The difficulty with this site on the EVE domain-containing protein from a Candidatus Bathyarchaeota archaeon is its mixed chemistry. Acidic and basic side chains sit among exposed hydrophobic groups, and much of the surface is loop. A binder has to cover the greasy parts while replacing the hydrogen bonds that polar groups would otherwise make with water. All the structures and binding effects described here came from computational prediction, not from experiments.

Target sequence: MVQLSNSGVKYWRITVDHPIQTDDTFEYKSLILGDWLRHDYISIGDENPEQASRKRFNEMQNGDKIAVVVDGCLWAVGEIKGFVHRIERKPLHSVRRNVIWYKIARAKLDCFDVPLKTKLANPNTVMSINEKDWNKIVEQLYTKCPEI

The first baseline was this 70-residue minibinder: MKKRYTLLIDAANLDNATLVPPTEFEFSESEIEQLEPKTVVVEGVPLNAYSFVRDGKTYYIANVTVEEDD

Predicted complex (target, then binder):
């Protein structure tokens, strides 16, 4: 048996994306995002399981940190809980991970400085981020929404 | 180097444990609802695992990081 060890915490940014741009893409993202925040999960599509973002989604572990950024705006920070699972009979966004939300923005927060905002606008649905950027995200969210 | 895996353990035979790449394992919705926490010691390491049943067998599963020789 290879040597087991505890790992350090990884930090992730996830967005809500649709594989094909359509007229209802904004409404779709809003519905998905709202459901995540109400029901304590994140999700990704199952259309291409070999996609790099899907591999990163599956690589997350309990205790990893997650920031939700949609259309350049910060919506929530939290931690990953448990294991990746599939929701049956849901054709889109059927792959899920449960999340404990630390803080949810009450309103749209366009609060990132320009370099961080540009980095987090990366088209990949799931990207890893470093601890320095995570600390900036948390600082900005708590500064802009101190009561939540 | 350190690499992330899912450790899948046969609850009936704790010596029968498999390292599964994270991309090669997932639960159904009903399975995730059945998960129960279980501390399982593997090679002297206490793991925060979970138990579940699949195809009539009980398993333990944990997220782990493994130091691999190059």
């Amino acid at each position: 048996m290879v040597q087991l060890s505890n790992s350090g915490v990884k930090y992730w940014r996830i967005t809500v994306d649709h594989p094909i741009q359509t007229d209802d893409t904004f409404e779709y993202k809003s519905l998905i995002l709202g459901d995540w925040l109400r029901h304590d999960y994140i999700s990704i599509g199952d259309e291409n399981p070999e996609q790099a973002s899907r591999k990163r989604f599956n690589e997350m572990q309990n205790g990893d940190k997650i920031a939700v950024v949609v259309d350049g705006c910060l919506w929530a920070v939290g931690e990953i809980k448990g294991f990746v699972h599939r929701i049956e009979r849901k054709p889109l966004h059927s792959v899920r991970r449960n999340v404990i939300w630390y803080k949810i923005a009450r309103a749209k927060l366009d609060c990132f400085d320009v370099p961080l905002k540009t980095k987090l606008a990366n088209p990949n649905t799931v990207m890893s981020i470093n601890e320095k950027d995570w600390n900036k995200i948390v600082e900005q969210l708590y500064t802009k929404c101190p009561e939540i | 180097m350190k690499k992330r895996y899912t450790l899948l353990i046969d609850a009936a035979n704790l010596d029968n444990a498999t390292l599964v790449p994270p991309t090669e394992f997932e639960f159904s919705e009903s399975e995730i609802e059945q998960l129960e926490p279980k501390t399982v010691v593997v090679e002297g390491v206490p793991l925060n695992a979970y138990s579940f049943v699949r195809d009539g067998k009980t398993y333990y599963i944990a997220n782990v990081t493994v130091e691999e020789d190059d």

## Variant 1: positions 27, 29 and 45

The binder received histidine in place of Phe27, arginine in place of Glu29 and threonine in place of Val45. Phe27, in a loop, had packed against the target's Phe83 and His85 and made backbone hydrogen bonds with Val84 and Arg86. Glu29, in the helix, had also paired with the Arg86 backbone and touched Ile87, while Val45, on a strand, only grazed the target's Leu4.

The calculation disfavored this variant and could not place it reliably. A more polar ring at 27 may have weakened the aromatic packing, but the mutations could not be separated.

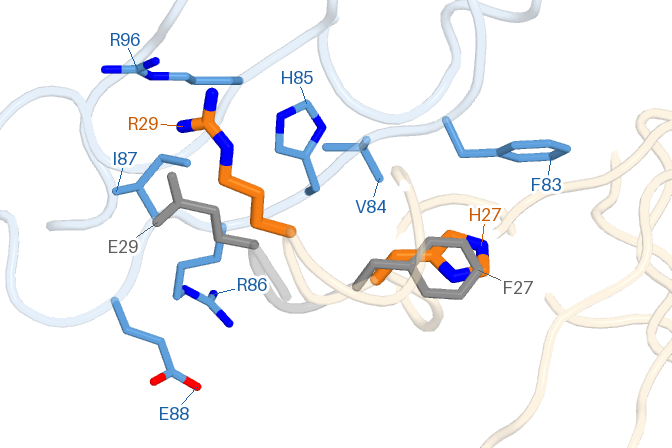
Histidine in place of Phe27 and arginine in place of Glu29 near target Phe83, His85 and Arg86, with old side chains gray, new ones orange and target residues blue. Throughout, dashed lines are the polar contacts of just the one model drawn; some don't hold up in repeat predictions, and the text doesn't count them.

## Variant 2: position 61

This variant had methionine in place of Ile61, a binder strand residue that rested on the target's Phe83.

The modelled interaction got weaker, with no dependable pose. Both residues are hydrophobic, so shape was the likely issue: rigid, beta-branched isoleucine suits a strand and offers a firmer surface than flexible methionine.

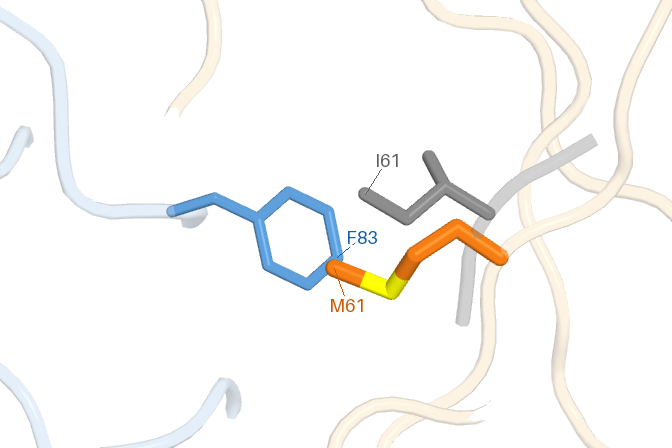
Methionine in place of Ile61, beside target Phe83.

## Variant 3: positions 43 and 45

Next came serine in place of Glu43 and glutamate in place of Val45. The binder's Glu43, in a loop, had touched the target's Met1, and Val45 had brushed its Leu4.

The pair was predicted to impair binding severely, and the docking became uncertain. Such modest contacts hardly explain that. Putting a charge at a hydrophobic strand position may have disturbed the binder's own fold.

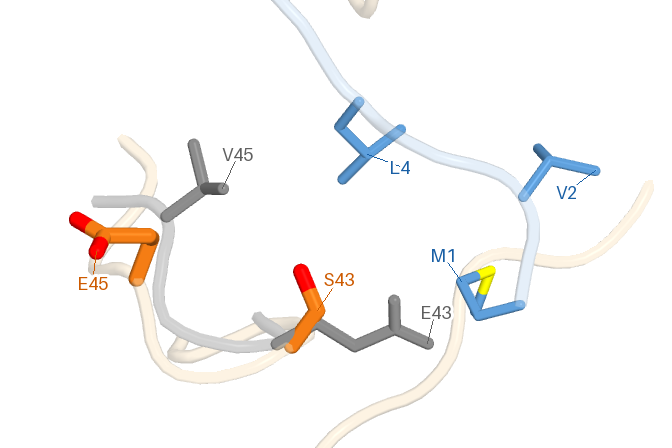
Serine in place of Glu43 and glutamate in place of Val45, laid onto the earlier pose near target Met1, Val2 and Leu4.

## Variant 4: position 27

The only mutation was aspartate in place of Phe27, the binder ring that lay against the target's Phe83 and His85.

It was disfavored by the calculation, and no trustworthy complex emerged. Aspartate can in principle make the same backbone hydrogen bonds, so the loss probably came from exchanging a broad nonpolar face for a small charged group that prefers water.

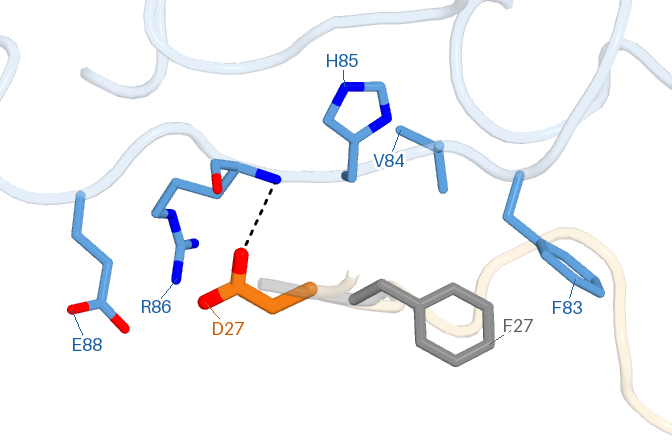
Aspartate in place of Phe27, with target Phe83, Val84, His85 and Arg86.

## Variant 5: positions 7 and 47

Two binder strands were altered, with phenylalanine in place of Leu7 and alanine in place of Leu47. Each leucine had made only glancing contact with the target's Leu4.

The modelled interaction became much weaker, leaving the binding mode unresolved. The contacts did not account for this, though shrinking Leu47 could have left a cavity within the binder.

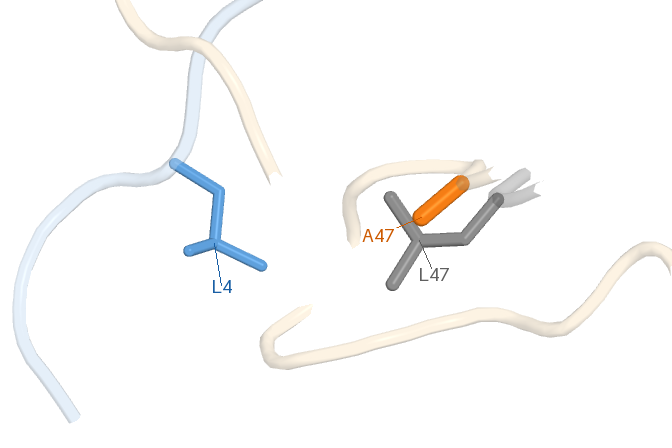
Alanine in place of Leu47, laid onto the earlier pose near target Leu4.

## Variant 6: positions 4, 32 and 35

This variant combined proline in place of Arg4, valine in place of Ile32 and tyrosine in place of Leu35. The binder's Arg4, on the first strand, had formed a salt bridge with the target's Asp64 and hydrogen bonds with Gln61 and the backbone of Gly8 and Glu59, despite lying near the positive Lys10. Ile32 in the helix and Leu35 in a loop had both packed on target Phe83, with Ile32 also reaching His85.

These mutations were predicted to impair binding, and the pose was unreliable. Proline can make none of arginine's polar contacts and fits poorly in strands, although the other mutations may have contributed.

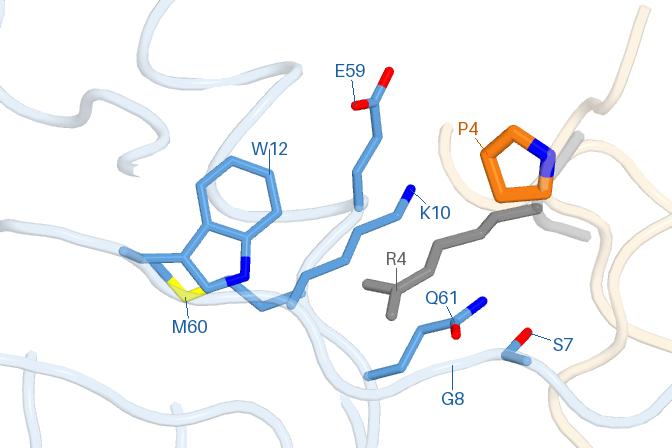
Proline in place of Arg4, near target Gly8, Lys10, Glu59 and Gln61.

## Variant 7: positions 4, 27 and 63

Here the binder carried lysine in place of Arg4, valine in place of Phe27 and aspartate in place of Asn63. Arg4 had held the polar network around target Asp64, Phe27 had covered target Phe83 and His85, and Asn63, on the last strand, had leaned on target Gln61 and Phe83.

The calculation strongly disfavored the combination and gave no credible placement. Any of the three could have hurt, since lysine has fewer hydrogen bond donors, valine covers less surface and aspartate brings a charge next to an aromatic ring.

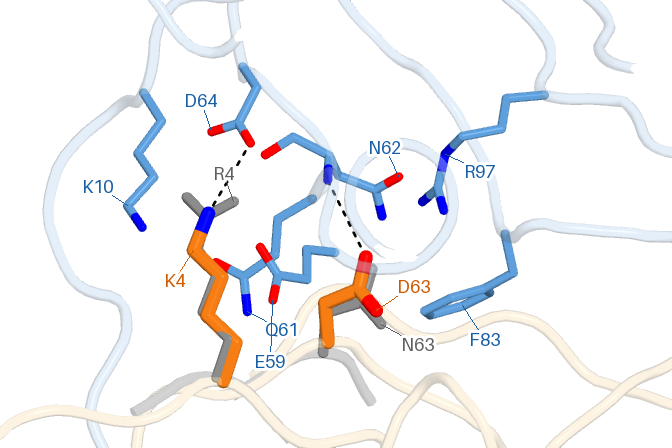
Lysine in place of Arg4 and aspartate in place of Asn63, with target Glu59, Gln61, Asp64 and Phe83.

## Variant 8: positions 23, 30 and 32

The mutations were serine in place of Thr23, glutamate in place of Ser30 and glutamate in place of Ile32. The binder's Thr23, in a loop, had packed on the target's Lys55. In the helix, Ser30 had no regular partner and Ile32 touched target Phe83 and His85.

Predicted binding was essentially unchanged, so the baseline stayed. Ser23 only skimmed target Asn58, and Glu30 found no lasting contact. Glu32 gave up Phe83 but kept His85 and hydrogen bonded to target Asn98, so a polar gain may have offset the lost packing.

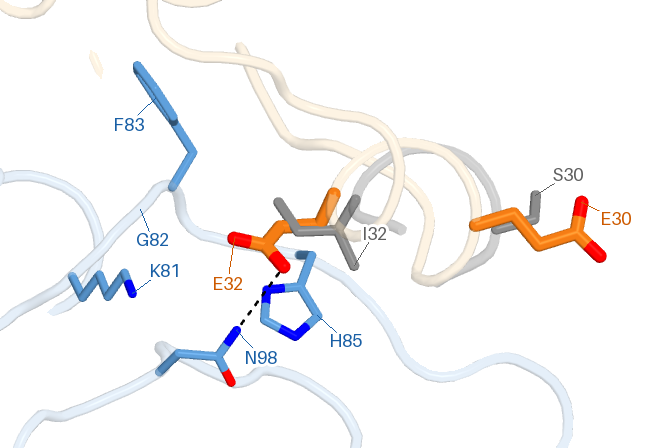
Glutamate in place of both Ile32 and Ser30, near target Phe83, His85 and Asn98.

## Variant 9: position 26

This variant put isoleucine in place of Glu26, a binder loop residue that had formed salt bridges with the target's Arg54 and Arg86.

The mutation was predicted to improve binding, and the variant became the baseline. Ile26 packed against target Val84, His85, Arg86 and Val95, while the backbone hydrogen bond from binder Val64 to target Gln61 disappeared. Exposed salt bridges often contribute little because water competes for both charges, so covering the valines was probably worth more.

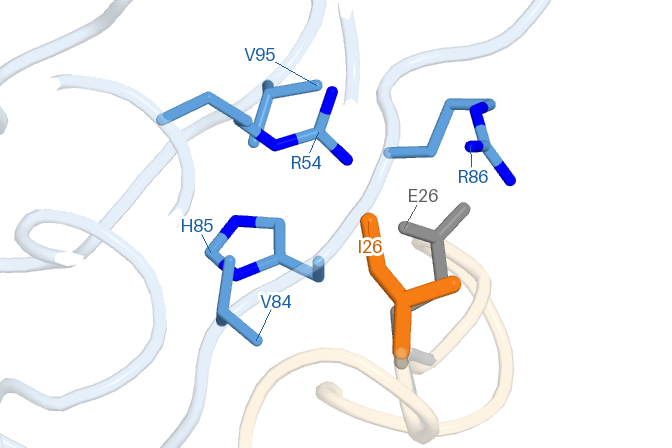
Isoleucine in place of Glu26, among target Arg54, Val84, His85, Arg86 and Val95.

## Variant 10: positions 28 and 29

The binder took tryptophan in place of Ser28 and tyrosine in place of Glu29. Ser28, in a loop, had lightly touched the target's His85, Arg86 and Glu88. Glu29 had paired with the Arg86 backbone and packed on Ile87.

The modelled interaction weakened. Trp28 did pack on target Arg86 and Glu88, and Tyr29 kept the old contacts while adding His85, but binder Val64 lost a backbone hydrogen bond to target Ser7. The local contacts did not explain the result, which showed that more contact need not mean better predicted binding.

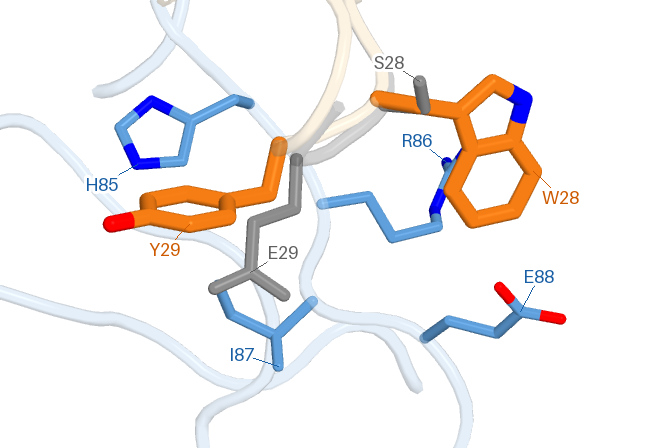
Tyrosine in place of Glu29 and tryptophan in place of Ser28, along target His85, Arg86, Ile87 and Glu88.

## Variant 11: positions 6, 29 and 32

This set comprised isoleucine in place of Thr6, lysine in place of Glu29 and histidine in place of Ile32. The binder's Thr6, on the first strand, had no consistent target contact. Glu29 had met target Arg86 and Ile87, and Ile32 had rested on target Phe83 and His85.

The calculation favored this variant, and all three mutations were carried forward. His32 retained that packing and added a hydrogen bond to the Phe83 backbone. Lys29 preserved the glutamate's contacts, and Ile6 had no steady partner. Binder Val64 regained its hydrogen bond to target Gln61 and lost the one to Ser7. Histidine's ability to both pack and hydrogen bond was a plausible cause, but it was never tested alone.

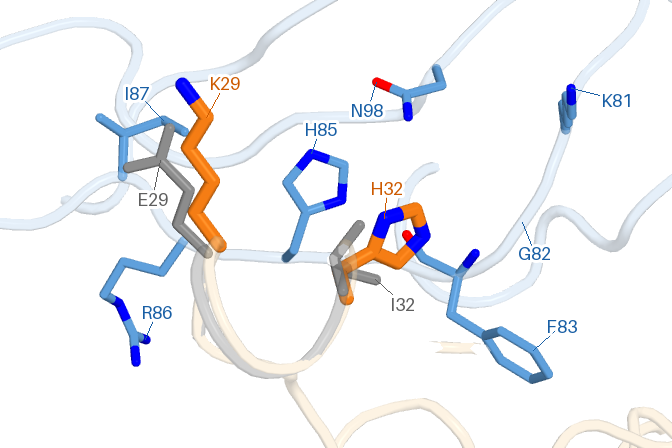
Histidine in place of Ile32 and lysine in place of Glu29, beside target Phe83, His85, Arg86 and Ile87.

## Variant 12: positions 4 and 47

The next pair was tyrosine in place of Arg4 and tryptophan in place of Leu47. The binder's Arg4 still linked target Gly8, Glu59, Gln61 and Asp64, whereas Leu47 had no persistent contact with the target.

Predicted binding was greatly impaired, and the model settled on no clear pose. Tyrosine could not supply the salt bridge, and bulky tryptophan may have crowded the binder's interior.

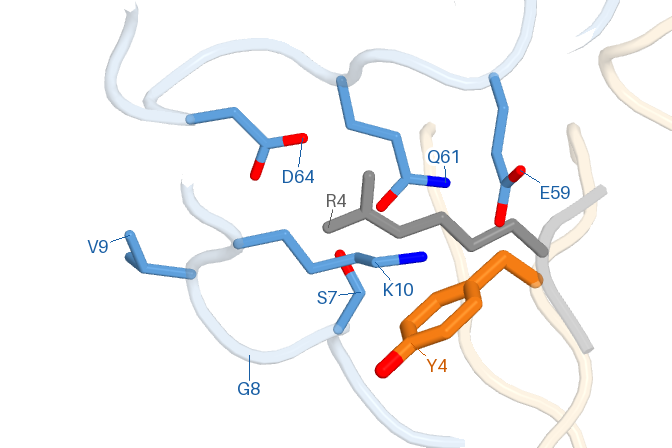
Tyrosine in place of Arg4, near target Gly8, Glu59, Gln61 and Asp64.

## Variant 13: positions 47 and 62

This variant had alanine in place of Leu47 and lysine in place of Ala62. The binder's Leu47 made no regular target contact, and Ala62, on the last strand, just reached target Phe83.

It was heavily disfavored by the calculation, with no convincing pose. Every variant altering Leu47 had fared very poorly, suggesting a structural role, although each included another mutation. Here the lysine may also have been badly suited to hydrophobic surroundings.

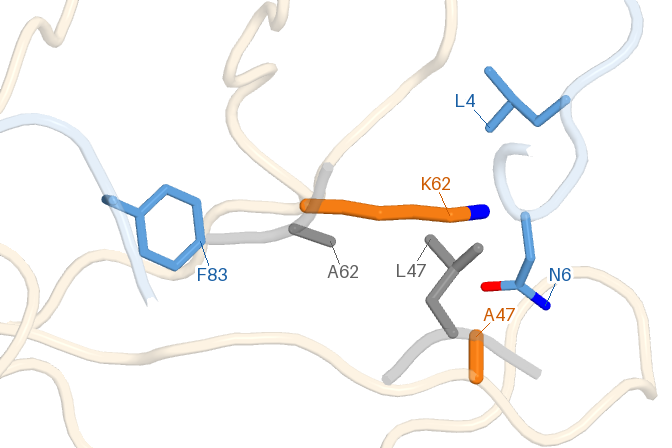
Lysine in place of Ala62 and alanine in place of Leu47, laid onto the earlier pose near target Leu4, Asn6 and Phe83.

## Variant 14: positions 7 and 62

The binder's strands received tyrosine in place of Leu7 and leucine in place of Ala62. Leu7 had no steady target partner, and Ala62 grazed target Phe83.

The modelled interaction got stronger, making this the baseline. Tyr7 stayed off the target and Leu62 still only grazed Phe83, but binder Leu19 now packed on target Val2. The direct contacts explained little; the larger side chains may have adjusted the binder's internal packing.

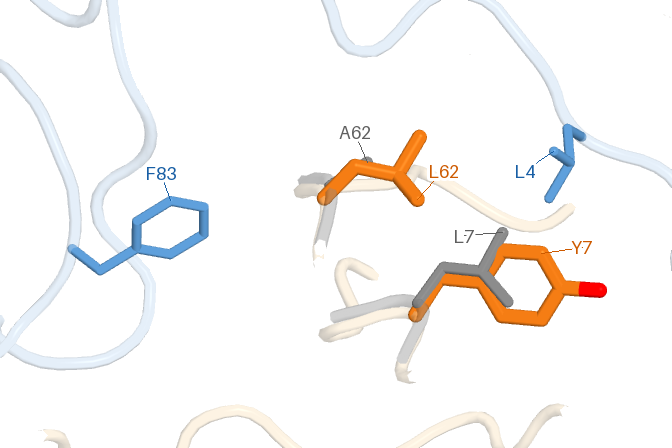
Tyrosine in place of Leu7 and leucine in place of Ala62, with target Leu4 and Phe83.

## Variant 15: position 24

A charge was reversed with lysine in place of Glu24, a binder loop residue without a lasting target contact.

The calculation was indifferent, and the mutation was not kept. Lys24 made only marginal contact with target Glu50, probably remaining too exposed to water for the opposite charges to matter.

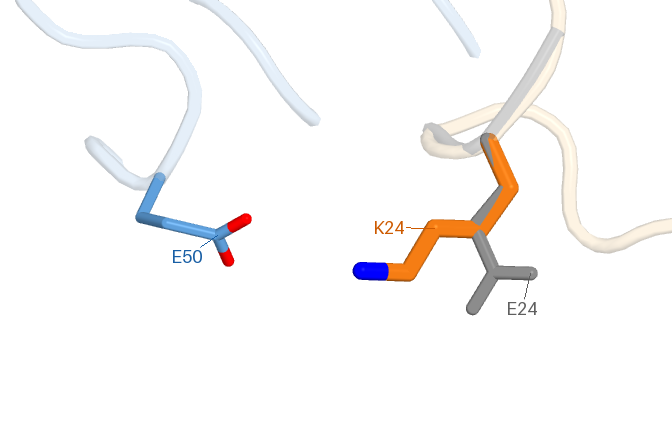
Lysine in place of Glu24, near target Glu50.

## Variant 16: position 4

This variant had only lysine in place of Arg4, the binder residue that formed a salt bridge with target Asp64 and hydrogen bonds with Gly8, Glu59 and Gln61.

It was predicted to impair binding sharply, and the pose lost its definition. Positive charge was evidently not enough. Arginine's flat guanidinium group donates hydrogen bonds in several directions at once, which the shorter lysine probably could not reproduce.

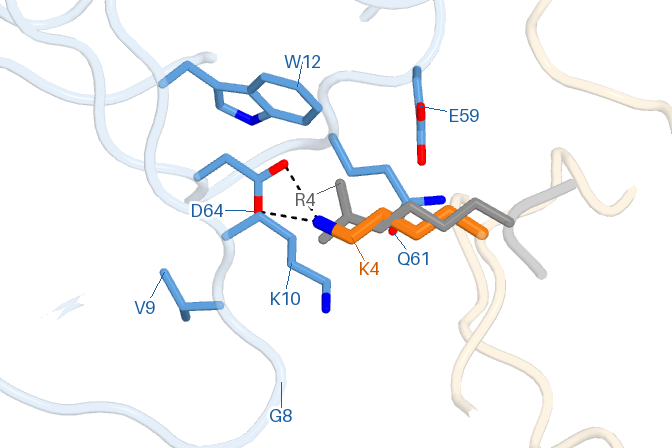
Lysine in place of Arg4, with target Gly8, Lys10, Glu59, Gln61 and Asp64.

## The resulting design and what the target wants

Variant 14 was the best overall, with a confidently modelled interface and far better predicted binding than the start. It carried Ile6, Tyr7, Ile26, Lys29, His32 and Leu62.

Final sequence: MKKRYIYLIDAANLDNATLVPPTEFIFSKSEHEQLEPKTVVVEGVPLNAYSFVRDGKTYYILNVTVEEDD

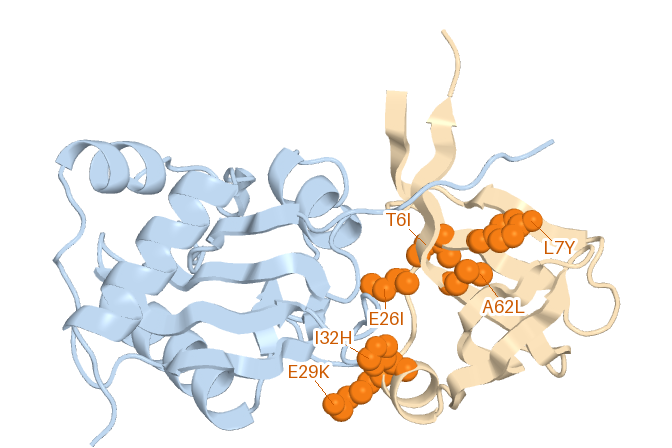
The whole final complex, with the target pale blue, the binder pale orange and side chains that differ from the start as orange spheres.

The predictions favored arginine at binder position 4, tying together target Asp64, Gln61 and nearby backbone groups. They also favored a largely nonpolar shell around target Phe83. Phe27 and Ile61 had the most direct support there, and in the final model Ile6, His32, Leu35, Tyr50 and Asn63 completed the shell. Position 26 did better with isoleucine against target Val84 and Val95 than with a salt-bridging glutamate, while position 32 accommodated polar side chains that found a hydrogen bond.

Backbone pairing ran through the modelled interface too, joining binder residues 27 and 29 to target Val84 and Arg86, and binder Thr65 to target Ser5. Nearby, the binder's Leu19, Val64 and Val66 covered target Val2 and Leu4.

The calculations argued against replacing Arg4, even with lysine, and against aspartate at 27 or methionine at 61. Less certainly, because these mutations came in combinations, they discouraged disturbing Val45 or Leu47, placing lysine at 62, or adding bulky aromatics at 28 and 29.